Edits to a minibinder against a phage zinc finger domain protein

The target was a DNA-binding phage zinc finger domain-containing protein from Nocardiaceae.

Target sequence: MQNLQDVMDHDSALTVSCRDCGAAEGDPCTAPDRNGIRHPLTRFPAHPKRIKRAARIARLQAFDAERAAARAEAGQ

Starting binder sequence: SSSSLSDDEIEELEDIAEVALKKGATRAEVKAYYKAWKRRNRGAEADSESDDAIDRKVGKVLEKVKEDIARRS

Computed backbone of the complex, before any changes:
Amino acid sequence: MQNLQDVMDHDSALTVSCRDCGAAEGDPCTAPDRNGIRHPLTRFPAHPKRIKRAARIARLQAFDAERAAARAEAGQ
Amino acid sequence: SSSSLSDDEIEELEDIAEVALKKGATRAEVKAYYKAWKRRNRGAEADSESDDAIDRKVGKVLEKVKEDIARRS
């Protein structure tokens, strides 16, 4: 059962790669089953560190926009 | 708690390096970007870390991130 936060976390995680399972941008996180075959995560929206990275990168992008705005103002 | 501040700072710099390297940034540009980010988030206390310590951390993280990117290509 997914809630709204899980959907948001899943969508945000897709914007970055995952260093835990190797998923590329746009690909869901995977985990091996008991036979070693990899399947998308079903119980969690993404690996925790991937979710953390996605949130931080969004904050960095906002910071970049602030710096660009400040640079443009100062350059005038 | 059991988590370390240095782990969070390393992850932070890894994210900064990833974004910057995708744009073709140099090591010096990554260092400057990291210092600006720290000043925004920590204010005056951001200056407690020496320039030498920052440079070493940036170098180690850039090497790790470049290896990670190469492994995926």

All structures and binding effects described here were predicted; none were measured.

The first edit was I to V at position 16, in the binder's first helix, where isoleucine lay against the target's L60. When it was introduced, the predicted complex was tighter, and the variant became the current lead. V16 still touched L60, and the binder's Y33 now packed there too, perhaps because the smaller valine left room.

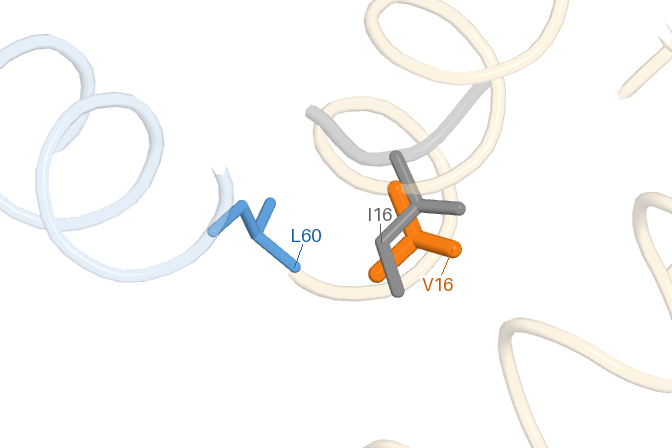
I to V at binder position 16 beside target L60, with the old side chain gray, the new one orange and the target blue. In every panel, a dashed line is a polar contact in that particular model; a bond that most other predictions lack is treated as absent in the text.

The next variant combined D to L at position 8, E to D at 12 and Y to N at 33. D8 had formed salt bridges with target K52 and R56, E12 had rested on R56, and Y33, in the second helix, had covered L60, F63, D64 and R67 while hydrogen bonding to the L60 backbone. The modelled interaction suffered. L8 found no lasting partner, D12 paired with R56, and N33 only hydrogen bonded to R67. The lost ring and lost charge were both plausible causes.

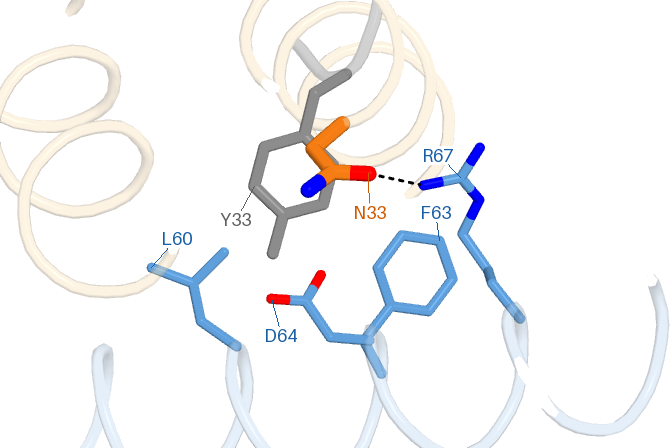
Y to N at position 33, with target L60, F63, D64 and R67.

Another variant carried E to M at position 14, D to S at 15 and Y to L at 33. E14 had paired with target R19; D15 had paired with R19 and R56 and pressed against R53, R56 and I57; Y33 had covered the patch around F63. Predicted binding fell far short of the current lead's, and no reliable bound arrangement emerged. Removing acids from an arginine-rich surface may have hurt, as may losing the ring.

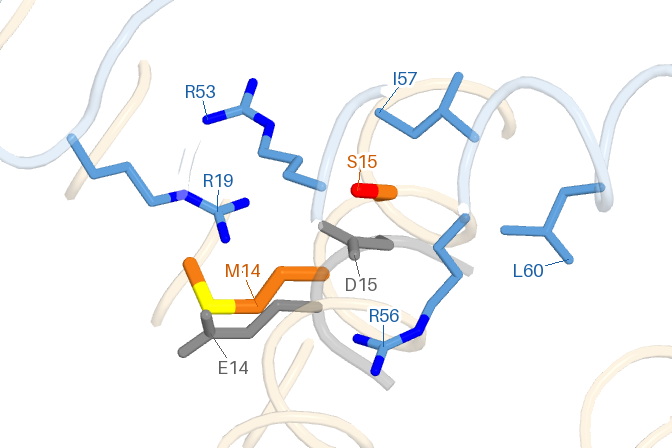
D to S at 15 and E to M at 14, overlaid on the earlier pose, with target R19, R53, R56, I57 and L60.

E to A at position 12 came with V to A at 19, shortening side chains that had lain on target R56 and on I57 and L60, respectively. For this variant, binding probably deteriorated sharply, and the binder could not be placed with confidence. Alanine may have left gaps at either site.

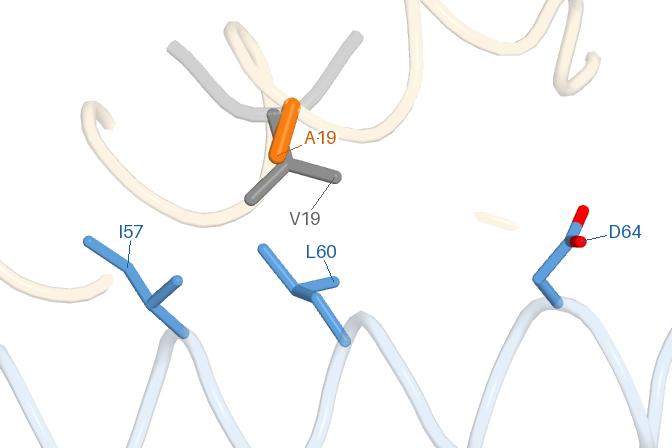
V to A at position 19, with target I57, L60 and D64.

V to I at position 19 enlarged the residue on target I57 and L60, while R to Q at 40 replaced an arginine that lay on F63 and paired with E66. Under these edits, predicted affinity went down steeply, leaving no dependable pose. Crowding at 19 or the missing charge at 40 could have been responsible.

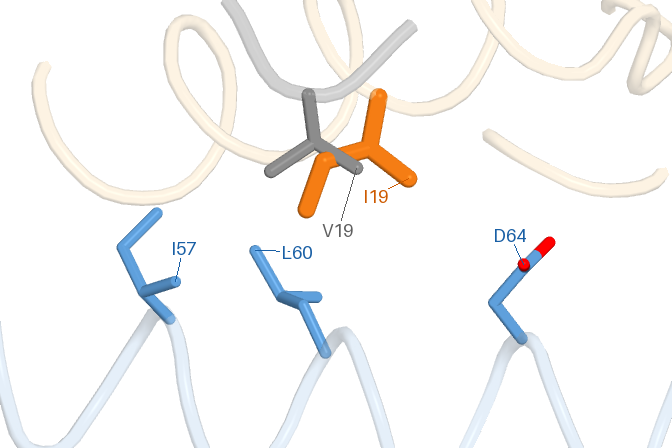
V to I at position 19, shown against target I57, L60 and D64.

D to E at position 15 lengthened the acid lodged among target R19, R53, R56 and I57. When it was introduced alone, the modelled complex was much weaker and its geometry uncertain. Since the charge was unchanged, the site apparently depended on aspartate's shorter reach.

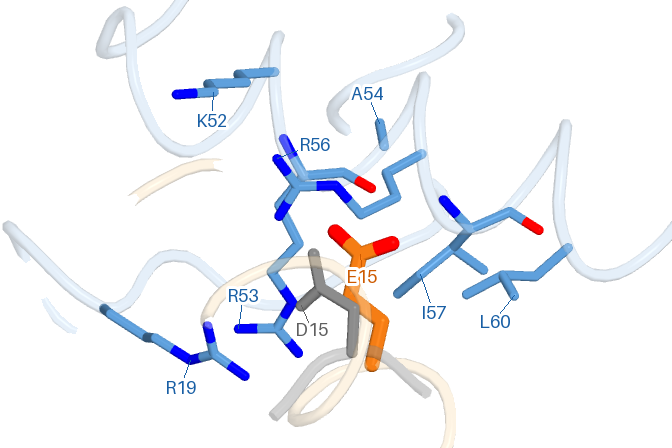
D to E at position 15, overlaid on the earlier pose, with target R19, K52, R53, A54, R56, I57 and L60.

Y to F at position 33 removed the hydroxyl from the ring that had hydrogen bonded to target L60. It came with D to E at 68, a fourth-helix position without a steady partner. The predicted interaction benefited, and this variant became the current lead. F33 kept the packing on L60, F63, D64 and R67, and E68 reached R19. The binder's V19 also gained target Q61, and its R72 hydrogen bonded to S17. The hydroxyl seemed dispensable, though neither edit could be credited alone.

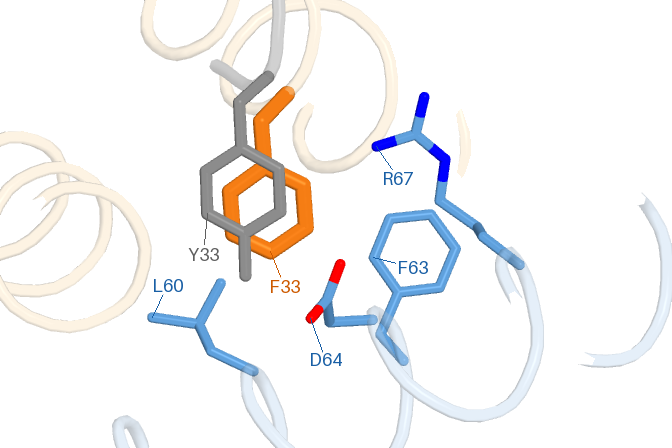
Y to F at position 33, with target L60, F63, D64 and R67.

E to Q at position 14 neutralized a salt bridge partner of target R19. The variant's predicted binding paralleled that of the current lead, which was retained. Q14 still lay against R19, and the charge may have been spare because other binder acids served that arginine.

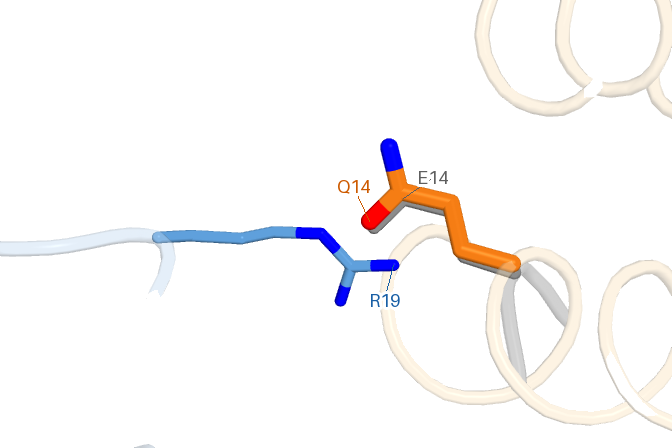
E to Q at position 14, with target R19.

E to A at position 14 was joined by K to E at 23; the old residues had paired with target R19 and D64, respectively. For this variant, binding probably deteriorated greatly, and no trustworthy pose was found. With the charge at 14 apparently expendable, repulsion between E23 and D64 was a likely cause, although alanine also removed bulk beside R19.

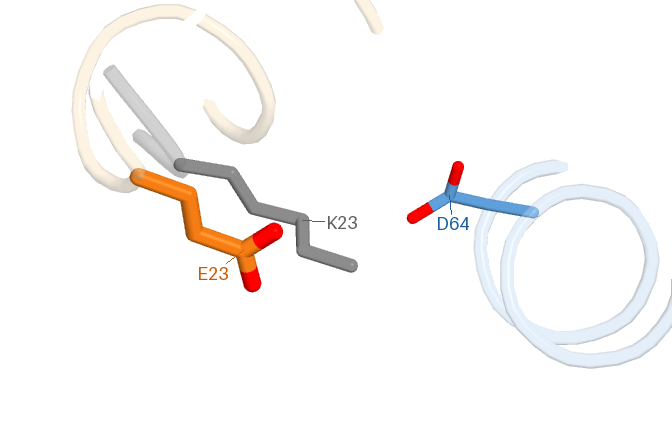
K to E at position 23, overlaid on the earlier pose, with target D64.

The next edits were E to I at position 11, F to V at 33 and E to Q at 68. The glutamates had paired with target K49 and R19, respectively, and F33 had spanned L60, F63, D64 and R67. Under these edits, computed affinity dropped far. I11 only grazed R19 and R56, V33 reached just F63, Q68 had no stable contact, and the binder's V19 left L60. Both charge pairing and nonpolar coverage had eroded.

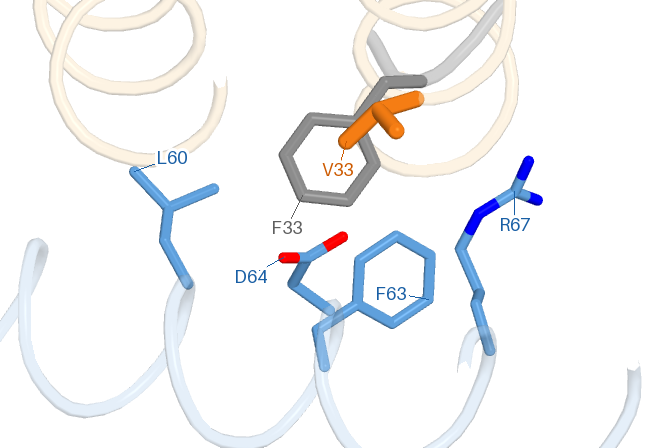
F to V at position 33, with target L60, F63, D64 and R67.

S to P at position 2, in a loop with no steady target contact, was combined with E to Q at 14, the partner of target R19. When both were introduced, the predicted complex was tighter, giving a new current lead. Q14 lay on R19 and P2 remained unengaged. As Q14 alone had been neutral, proline or the combination seemed responsible, but the contacts did not explain how.

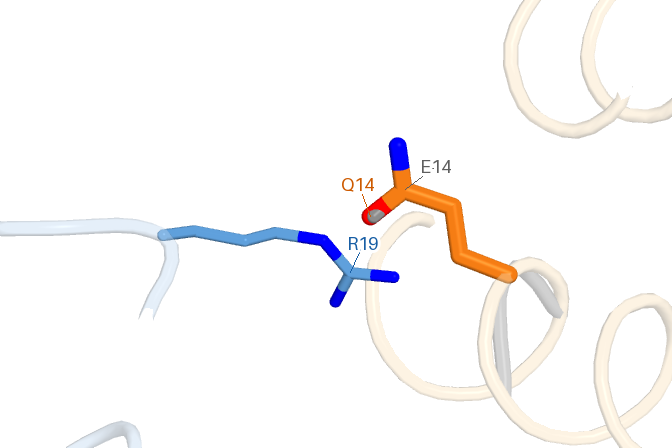
E to Q at position 14, beside target R19.

E to W at position 12 and D to Y at 15 replaced the acid resting on target R56 and the one now paired with R19, R53 and R56. The predicted interaction suffered severely, with no credible docked arrangement. Bulky, uncharged rings probably fitted poorly where even glutamate at 15 had been disfavored.

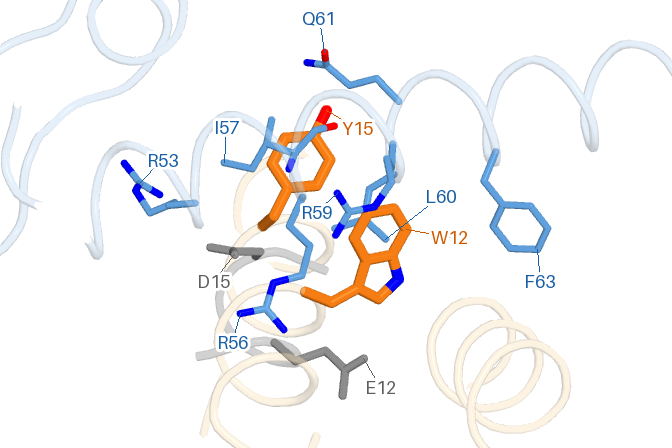
D to Y at 15 and E to W at 12, overlaid on the earlier pose, with target R53, R56, I57, R59, L60, Q61 and F63.

D to E at position 7 lengthened an unengaged acid, while E to D at 11 shortened the partner of target K49. The variant's modelled binding matched that of the current lead, which stayed. E7 took over the K49 salt bridge, D11 only brushed K49 and R56, and the binder's D15 gained packing on R56. One acid apparently stood in for the other.

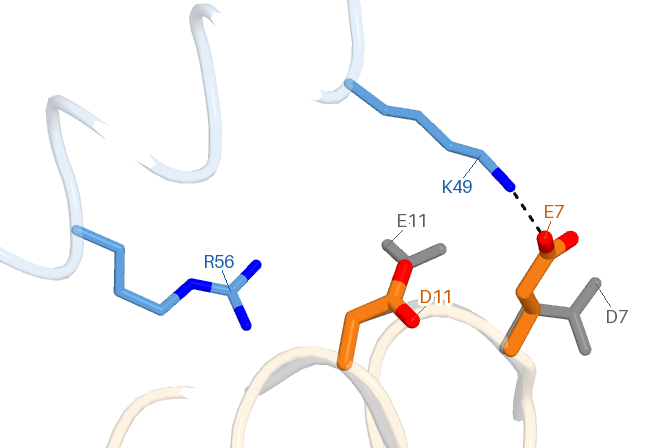
E to D at 11 and D to E at 7, with target K49 and R56.

D to E at position 7 was also tried with D to E at 47, in the third helix; neither aspartate had held the target. For this variant, binding probably persisted unchanged, and the edits were not kept. E7 paired with target K49 and E47 stayed free. Another acid for this lysine seemed to add little.

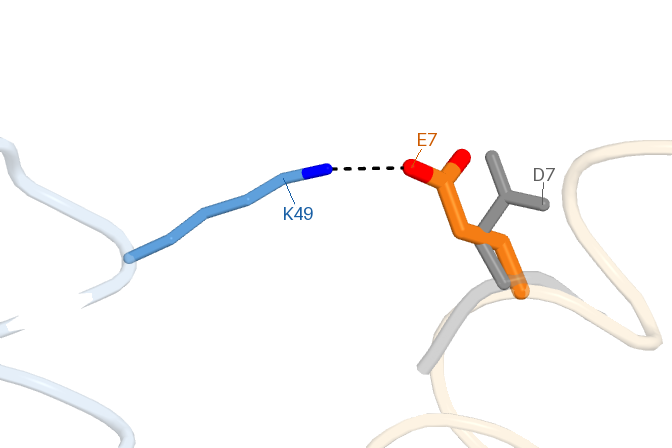
D to E at position 7, with target K49.

I to R at position 10, S to K at 48 and I to L at 69 all altered residues without lasting target contacts. Under these edits, predicted affinity went up, and the variant became the current lead. The new residues also stayed clear, but binder E11 gained a backbone hydrogen bond with target R56, and D15 packed against that arginine. The effect was presumably indirect and could not be assigned to one edit.

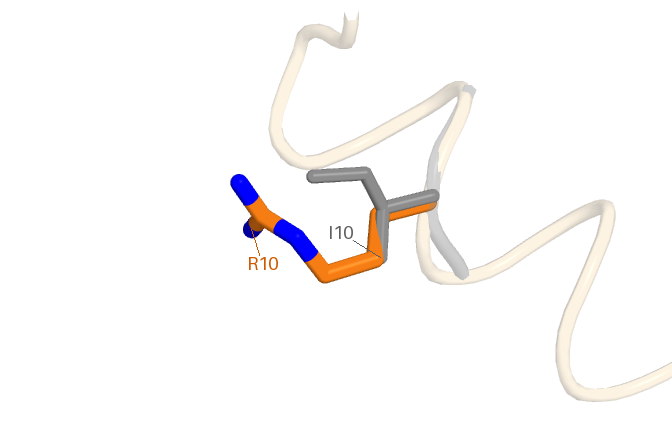
I to R at position 10, with no target residue near enough to draw.

D to E at position 15 and F to K at 33 changed the acid among the target's arginines and the ring over L60, F63, D64 and R67. When they were introduced, the modelled complex was far weaker. E15 kept its packing but paired only with R56, and K33 traded the ring's packing for a salt bridge to D64. Binder Q14 gained a hydrogen bond to R19, but E11 lost its bond to R56, and V19 left L60 and Q61. The result echoed the earlier loss with E15, and the missing ring may have added to it.

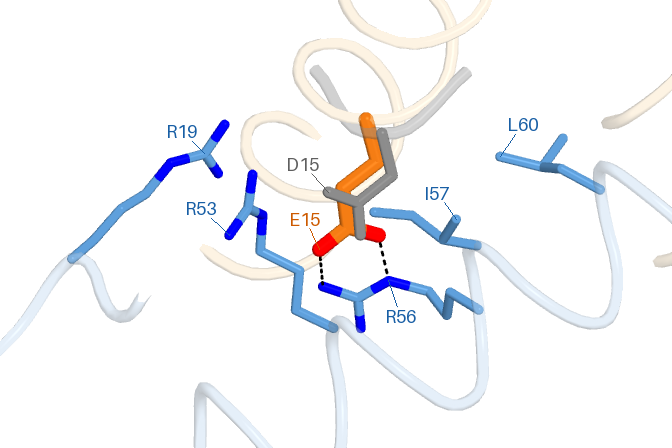
D to E at position 15, with target R19, R53, R56, I57 and L60.

V to L at position 19 enlarged the side chain seated on target I57, L60 and Q61. The predicted interaction suffered, and the edit was dropped. L19 lost I57, and the binder's E68 lost its salt bridge to R19. Leucine's different shape probably shifted the fit.

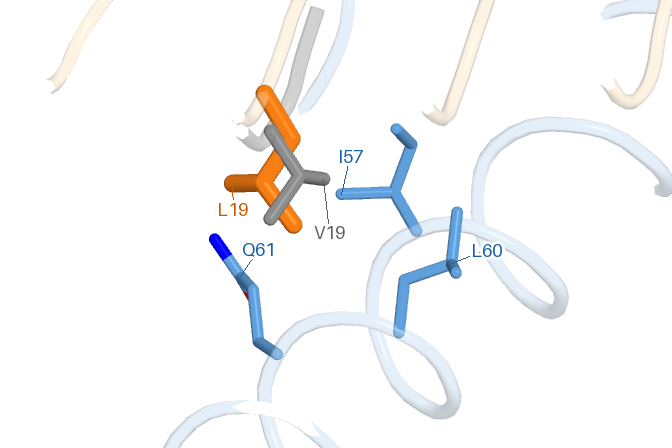
V to L at position 19, with target I57, L60 and Q61.

The best design overall carried P2, R10, Q14, V16, F33, K48, E68 and L69. Its predicted binding was far better than the starting binder's, and its interface was modelled with confidence.

Final binder sequence: SPSSLSDDEREELQDVAEVALKKGATRAEVKAFYKAWKRRNRGAEADKESDDAIDRKVGKVLEKVKEELARRS

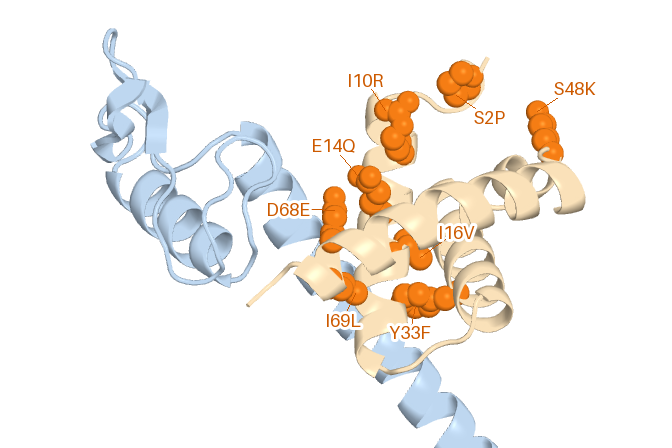
The final complex, with the target pale blue, the binder pale orange and side chains changed from the start as orange spheres.

The predictions favored a binder with acids facing the target's basic residues and closely fitted nonpolar side chains beside them. Aspartate at binder position 15, among target R19, R53 and R56, was the clearest requirement, supported by D8, E11, E18 and E68. Position 14 accepted neutral glutamine, and an extra acid for target K49 brought no gain.

On the nonpolar side, the predictions favored valines at binder positions 16 and 19 against target L60 and I57, and an aromatic ring at 33 over L60 and F63. Binder A36 and W37 completed that patch, and K22, K23 and R40 paired with target E25, D64 and E66, though none was tested alone. The changes to avoid were lengthening D15 and enlarging V19 and, on evidence from combined edits only, shrinking V19, removing the ring at 33 or placing an acid opposite target D64.